Q: What is the target?

A: A nuclear transport factor 2 family protein, or possibly one domain of it, from a Deltaproteobacteria bacterium.

Q: And the site?

A: Mostly β-strands with a few adjoining loops, faced by a helical minibinder of 93 residues. Every structure and binding outcome here is a computer prediction, not a measurement.

Q: Here is the target: MNPRKKKPLDRSRQVRSTSEVFQDHLQKRKASALEEDIQDNYDENIVLLTCIGIYRGHDGVRESAKVLTESLPNSDFEYYNELVDGEFAFLEWRAFSDHKEVKEGADSFVIRGGKIVAQSIHYKVHPRTD

And the starting binder: SFEALAEKVREFFRAAGASGRLARAFLESRDSPSKAIHILFLAAWSYRERVEEEGEEELEEELREKVEEALEYLREKGVSSSDSYYEALFGRR

A model of the two together, with the target as the first chain:
Amino acid sequence: MNPRKKKPLDRSRQVRSTSEVFQDHLQKRKASALEEDIQDNYDENIVLLTCIGIYRGHDGVRESAKVLTESLPNSDFEYYNELVDGEFAFLEWRAFSDHKEVKEGADSFVIRGGKIVAQSIHYKVHPRTD
Amino acid sequence: SFEALAEKVREFFRAAGASGRLARAFLESRDSPSKAIHILFLAAWSYRERVEEEGEEELEEELREKVEEALEYLREKGVSSSDSYYEALFGRR
């Protein structure tokens, strides 16, 4: 019987799974690598829904990220629930800065063809009391 | 009822090829209508795309009616989000 070694997947040339895109997105956002996240993980026609409006395209993602950063400067993020199911991902998170926090943030993602094509984000910023 | 809505969410995800784990997450978000609405959005978004690929206008009308019912139910439960979810799903329809 000829032993056959399976060829390793060339991840730079194949469509990434939903889980791979989702995890890379989380890693890059936690590392403050917004532009790498956008280039690697977001579809050019992304639709990003928030409770304050709809953002579209990569510029929409930049604008939404700017709003979050301005609301929570120098914040630490904690991802405490992560779920992947088919082409979908769901995330629950907290964030803390010196003066403000998000207690229950949530994101949902549609990931298709190795890119995020739709996302919904909800969070509310509260003053910290300590 | 919230359980009837959760079954519709499960139907939307199943049609989109999901296993139902997000439909369970939807049901578990009963006390967080704001989280529930965006899981509904993902389900409806993905289902709408598949209906559009198949070109079935009657199915799109049924989807619109079910989403409108779901949004109204969630609004009654205290979700005060704008109608931007509806706009994102259906545009100016």
């Amino acid at each position: 019987m000829n032993p056959r070694k399976k060829k390793p997947l060339d991840r730079s040339r194949q469509v990434r799974s939903t889980s791979e895109v989702f995890q890379d997105h989380l890693q890059k956002r936690k590392a403050s690598a917004l532009e790498e996240d956008i280039q690697d993980n977001y579809d050019e026609n992304i639709v990003l829904l928030t409770c304050i409006g709809i953002y579209r395209g990569h510029d929409g993602v930049r604008e939404s990220a700017k709003v979050l950063t301005e609301s929570l400067p120098n914040s630490d993020f904690e991802y405490y629930n992560e779920l992947v199911d088919g082409e979908f991902a769901f995330l629950e998170w907290r964030a803390f800065s010196d003066h403000k926090e998000v207690k229950e943030g949530a994101d949902s993602f549609v990931i298709r063809g190795g890119k995020i094509v739709a996302q919904s984000i909800h969070y509310k910023v509260h003053p910290r009391t300590d | 009822s919230f359980e009837a809505l959760a079954e519709k969410v499960r139907e939307f995800f199943r049609a989109a090829g999901a296993s139902g784990r997000l439909a369970r997450a939807f049901l578990e978000s009963r006390d967080s209508p704001s989280k529930a609405i965006h899981i509904l959005f993902l389900a409806a978004w993905s289902y709408r795309e598949r209906v559009e690929e198949e070109g079935e206008e009657e199915l799109e009308e049924e989807l619109r009616e079910k989403v409108e019912e779901a949004l109204e139910y969630l609004r009654e439960k205290g979700v005060s989000s704008s109608d931007s979810y509806y706009e994102a799903l259906f545009g100016r329809r």

Each round mutates the reference, meaning the best binder so far. First is S19E. The binder's loop residue Ser19 hydrogen-bonds to target Asp85 through side chain and backbone. Is the variant at least as good as the reference?

A: No, it is predicted to fall short, with no reliable pose. Glutamate probably brings a repelling charge up against the aspartate.

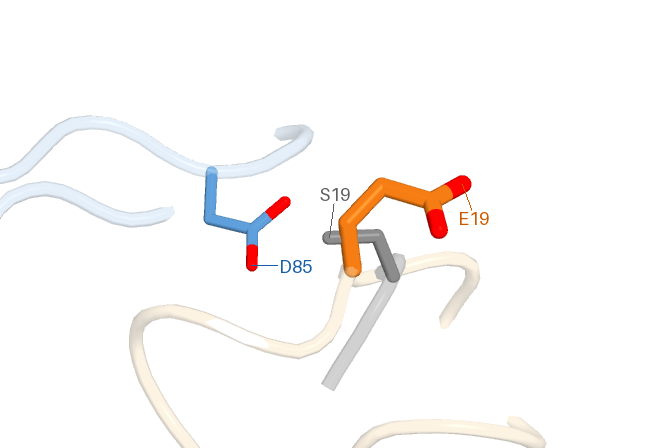
S19E beside target Asp85, with the old side chain gray, the new one orange and target residues blue. Each close-up shows one of several predicted models, with close polar atoms joined by dashes; the text goes by what most predictions agree on, which may be fewer bonds.

Q: Next come R21L, R50K, S81A and A88Q together. Binder Arg21, in helix 2, rests on target Leu83 and Asp85 and hydrogen-bonds to Val84 and Asp85. Binder Ala88 grazes target Ile54, while Arg50 and Ser81 have no steady partner. An improvement?

A: No, a predicted regression, and the placement is uncertain. Losing arginine's polar contacts may matter, but four simultaneous mutations obscure the cause.

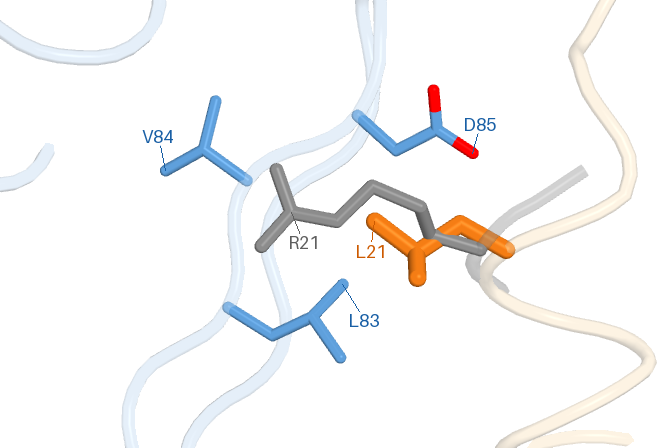
R21L with target Leu83, Val84 and Asp85.

Q: Binder Phe41, in helix 3, lies against target Leu49 and Ser120. How would you characterise F41H?

A: Unfavourable: predicted binding suffers, and no convincing complex forms. The smaller, more polar histidine likely covers the leucine less well.

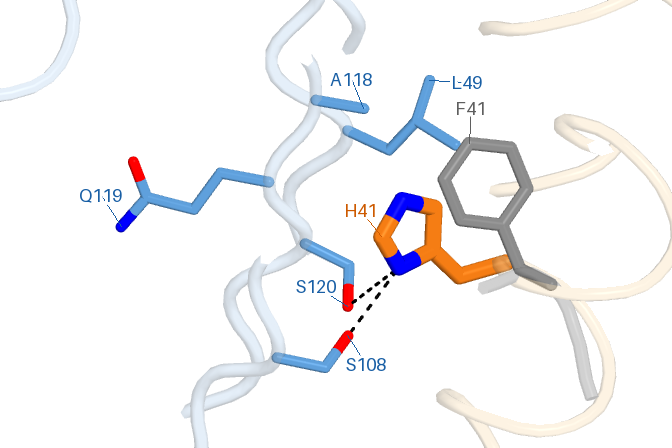
F41H with target Leu49, Ala118 and Ser120.

Q: Binder Ser46, also in helix 3, hydrogen-bonds to target Glu87 and touches Phe88. Is S46Y tighter or looser?

A: Looser, by prediction, with no dependable pose. Tyrosine may be too bulky for the space.

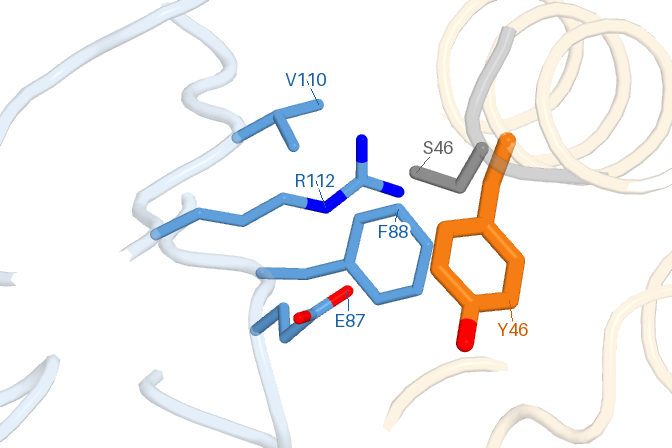
S46Y near target Glu87 and Phe88.

Q: In helix 2, binder Leu22 nestles against target Leu83, Asp85 and Phe88, its backbone bonding to Asp85. Should I expect L22Y to boost binding?

A: No, expect a decline. The binder finds no clear position, perhaps because a long, rigid ring crowds a spot that leucine fits.

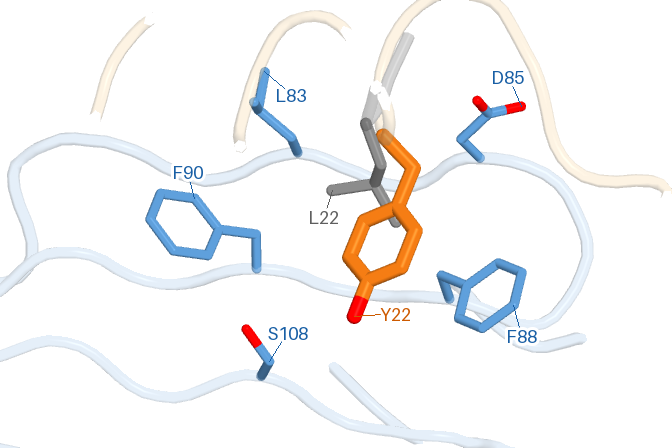
L22Y among target Leu83, Asp85 and Phe88.

Q: Binder Ala25, a turn along that helix, only brushes target Leu83. Any benefit from A25Q?

A: Yes, a predicted benefit. Glutamine lies against target Leu83 and Phe90, apparently filling space that alanine leaves empty. This becomes the reference.

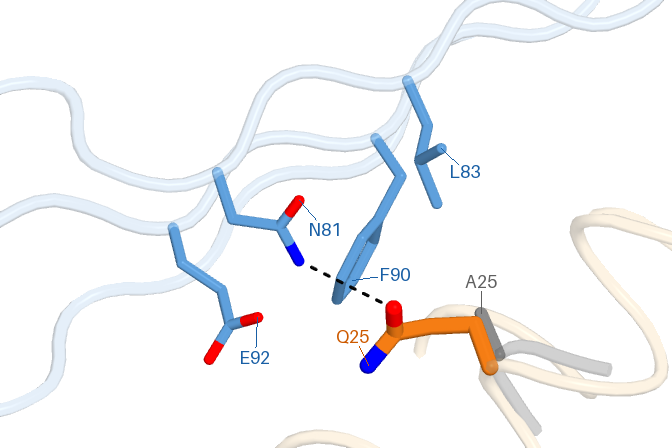
A25Q with target Asn81, Leu83 and Phe90.

Q: Binder Arg21 now just skims target Val84 and Asp85. Does R21Y meet the reference's standard?

A: No, it is predicted to fall far short, without a trustworthy pose. Even a loosely placed positive charge may be useful beside the aspartate.

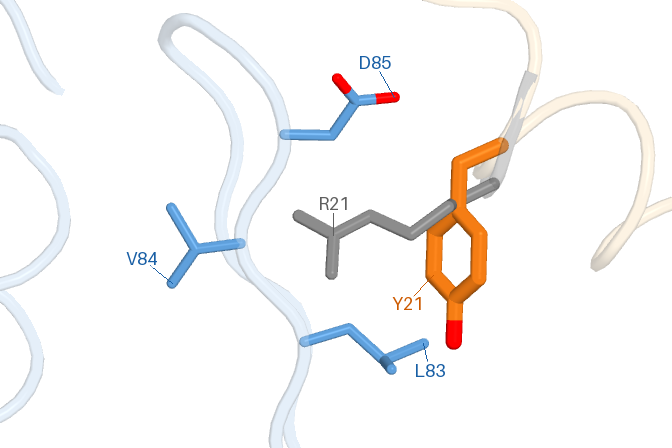
R21Y beside target Leu83, Val84 and Asp85.

Q: Now R21N, F41I, L42S and S81H. Binder Arg21 and Phe41 sit as before. In helix 3, binder Leu42 covers target Phe88, Ser108 and Phe109, and the binder's loop residue Ser81 grazes target Cys51 and His122. Does binding improve?

A: No, the prediction is a large regression, with no settled arrangement. Shrinking two hydrophobic side chains plausibly hollows out the interface, though no mutation can be singled out.

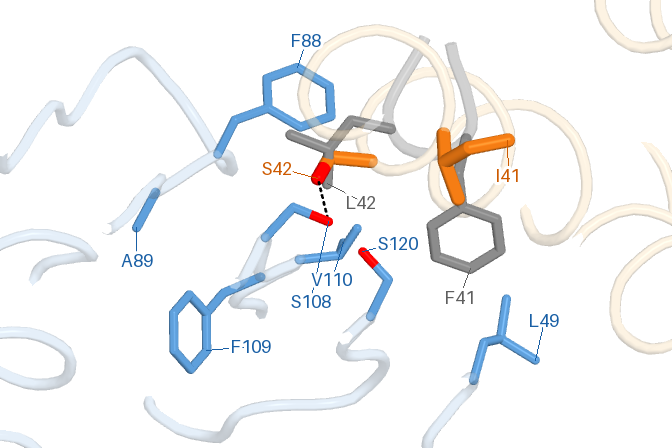
L42S and F41I with target Leu49, Phe88, Ser108 and Ser120.

Q: Binder Trp45, in helix 3, spans target Val47, Val110 and Ala118. What is the effect of W45T?

A: Strongly unfavourable: modelled binding suffers and the pose is unreliable. Threonine is probably much too small to cover this nonpolar patch.

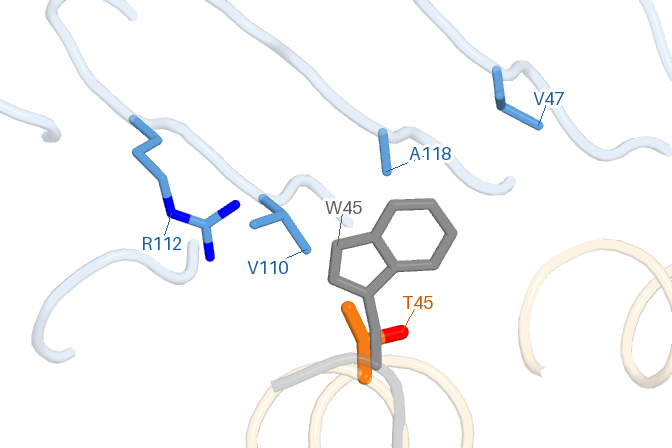
W45T over target Val47, Val110 and Ala118.

Q: Binder Phe41 still rests on target Leu49 and Ser120. Does F41E bind more tightly or more loosely?

A: Much more loosely, the prediction says, with no credible placement. Burying a charge against leucine is likely costly. As with histidine, polarity seems unwelcome here.

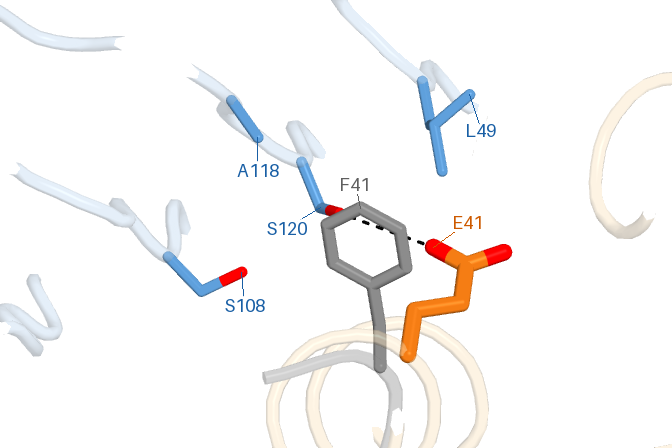
F41E with target Leu49, Ala118 and Ser120.

Q: Next, R21K with K35H. Binder Arg21 lightly touches target Val84 and Asp85, and binder Lys35, in helix 3, forms a salt bridge with target Glu92. Should I expect a boost?

A: Yes, a boost is predicted. Lys21 lies on target Asp85, with hydrogen bonds to it and to Val84's backbone. His35 hydrogen-bonds to target Glu92 and Glu104's backbone, and touches Ala106. Either mutation could be responsible, and both carry forward.

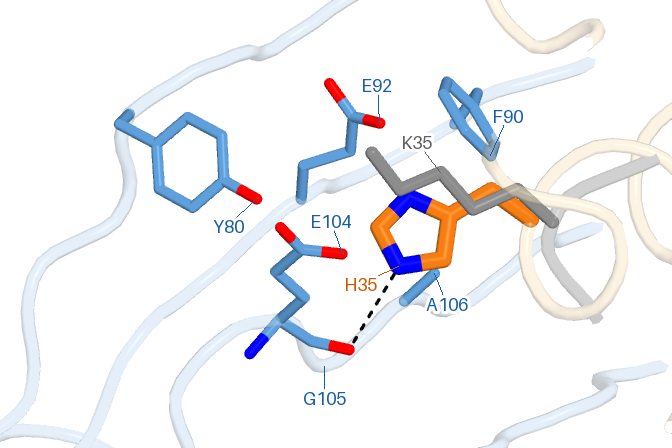
K35H with target Glu92, Glu104 and Ala106.

Q: Binder Tyr85, in helix 5, leans on target Leu49 and Ser120. Anything to gain from Y85H?

A: Nothing; it is a major predicted liability. Histidine keeps Leu49 but loses Ser120, probably for lack of reach. Elsewhere, binder Gln25 loses target Asn81 and Phe90, suggesting a wider shift.

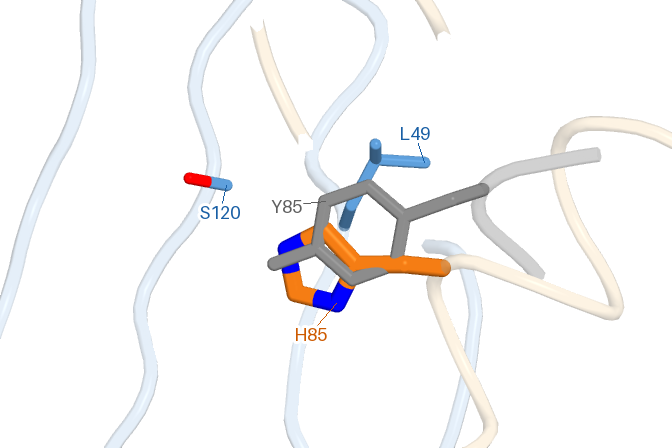
Y85H with target Leu49 and Ser120.

Q: Its binder neighbour Ser84 makes only glancing contact with target Leu49, Thr50, Gly53 and Ile54. Does S84R clear the bar?

A: No, its predicted binding falls well short. Arginine bonds to target Cys51's backbone and lies on Ile52 and Ile54, but binder His38 and Tyr85 lose contacts. In this setting, accommodating it may disturb the central fit.

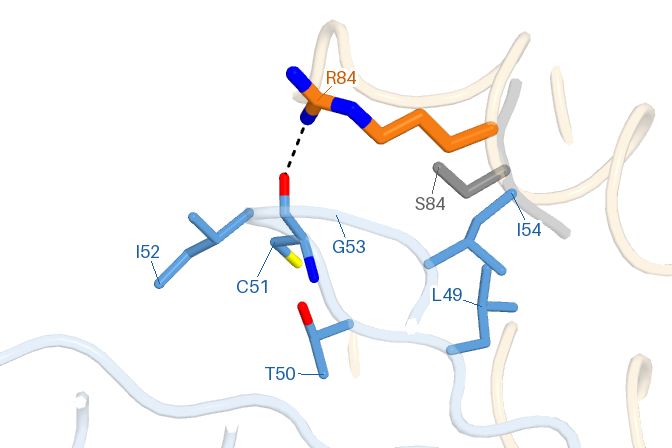
S84R near target Cys51, Ile52 and Ile54.

Q: Now H35K, L63V, S84R and A88V together. Binder His35 engages target Glu92, Glu104 and Ala106, and binder Ser84 is as before. In helix 5, binder Ala88 touches target Leu49, while binder Leu63, in helix 4, has no steady target contact. Is this an improvement?

A: Yes, a predicted improvement, and all four are kept. Lys35 restores the salt bridge to target Glu92 and touches Phe90. Arg84 lies on target Gly53 and Ile54, Val88 meets target Val47, Leu49 and Ile54, and Val63 stays off the interface. Since S84R alone hurts, its companions seem to offset or accommodate it. Valine's broader packing is one candidate, but is not tested separately.

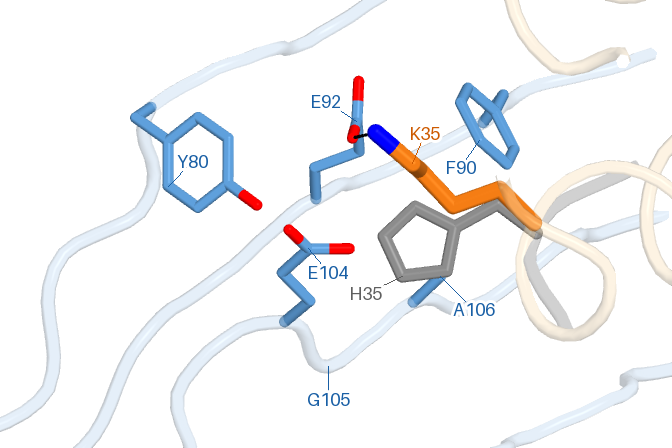
H35K with target Phe90, Glu92 and Glu104.

Q: Binder His38, in helix 3, contacts target Phe90, Ala106 to Ser108 and Ser120 to His122, making several hydrogen bonds. How would you describe H38N?

A: Favourable: computed binding improves, giving a new reference. Asparagine hydrogen-bonds to target Ala106's backbone, Ser120, and both backbone and side chain of Ser108. Binder Ser34 gains bonds to the backbones of target Glu104 and His122. The compact amide may let the helix seat better.

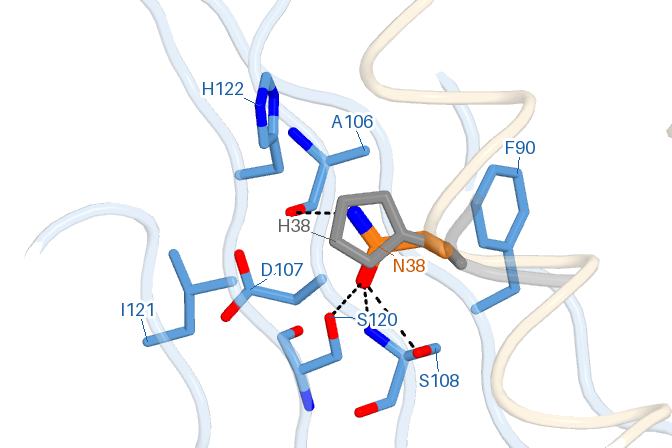
H38N with target Ala106, Ser108, Ser120 and His122.

Q: With binder Asn38 bonded to target Ala106, Ser108 and Ser120, is N38R tighter or looser?

A: Far looser in the prediction. Arginine touches target Phe90, Ala106 and His122, but of those hydrogen bonds only its backbone's link to Ser108 survives. Binder Ser32 and Ser34 lose bonds too. It is probably too long for this niche.

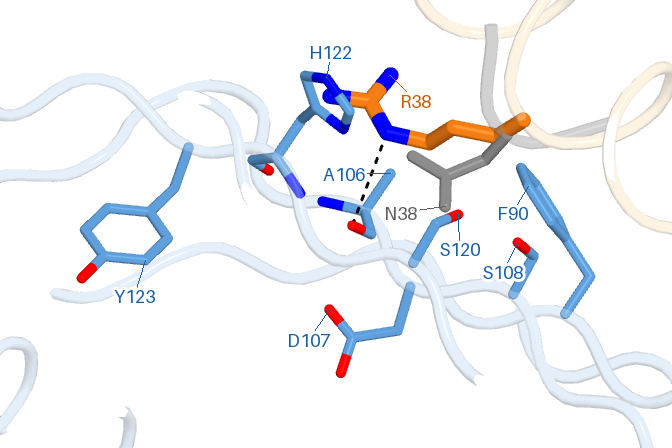
N38R with target Phe90, Ala106, Ser108 and His122.

Q: Binder Lys21 lies along target Leu83 and Asp85 and bonds to Val84's backbone. Should I expect K21L to help?

A: No, expect a steep decline. Leucine keeps the packing but loses the hydrogen bond, and binder Leu22 lets go of target Leu83 and its bond to Asp85. Like the other uncharged replacements here, this suggests a need for a flexible, positive donor.

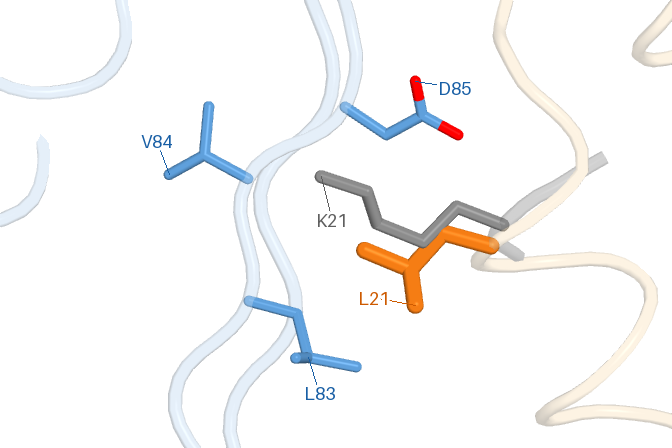
K21L with target Leu83, Val84 and Asp85.

Q: Consider K35N, F41Q, L42Q and E49R, all in helix 3. Binder Lys35 and Glu49 form salt bridges with target Glu92 and Arg112, respectively. Binder Phe41 covers target Leu49, Ala118 and Ser120, and binder Leu42 meets target Phe88 and Ser108. Any benefit?

A: None; the set is a severe predicted liability, and no well-defined complex emerges. It removes both charge pairings and makes two hydrophobic positions polar, so the causes cannot be separated.

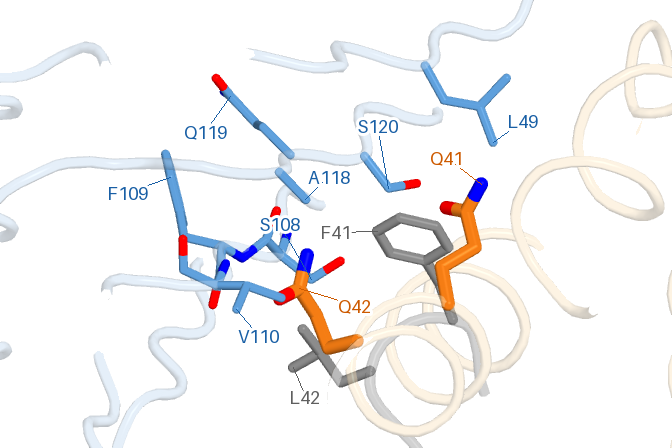
L42Q and F41Q, laid onto the reference's pose, with target Leu49, Ser108, Ala118 and Ser120.

Q: Which design comes out best overall?

A: The one from the H38N round, which has a confidently modelled interface and is predicted to bind far better than the start. It carries R21K, A25Q, H38N, L63V, S84R and A88V, with position 35 back to lysine.

Its sequence is: SFEALAEKVREFFRAAGASGKLARQFLESRDSPSKAINILFLAAWSYRERVEEEGEEELEEEVREKVEEALEYLREKGVSSSDRYYEVLFGRR

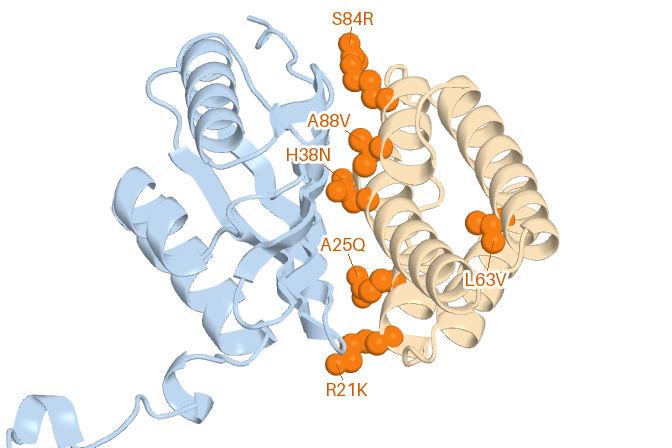
The final complex, with the target pale blue, the binder pale orange and side chains that differ from the start as orange spheres.

Q: So what does this target want from a binder?

A: The predictions favour large hydrophobic side chains across the strands: binder Phe41 and Tyr85 on target Leu49 and Ser120, and binder Trp45 on target Val110 and Ala118. Binder Leu22 and Leu42 cover target Phe88, though Leu42 is only changed in combinations.

They also favour well-sized polar groups: binder Asn38 between target Ser108 and Ser120, binder Gln25 by target Leu83, and binder Ser19 and a positive residue 21 beside target Asp85. Binder Lys35 and Glu49 pair with target Glu92 and Arg112, though their individual worth is untested. Binder Arg84 and Val88 cover target Ile54, but are supported only as part of a group.

On the binder, the predictions argue against an acid at 19, uncharged residues at 21, tyrosine at 22 or 46, arginine at 38, and smaller, more polar side chains at 41, 45 or 85.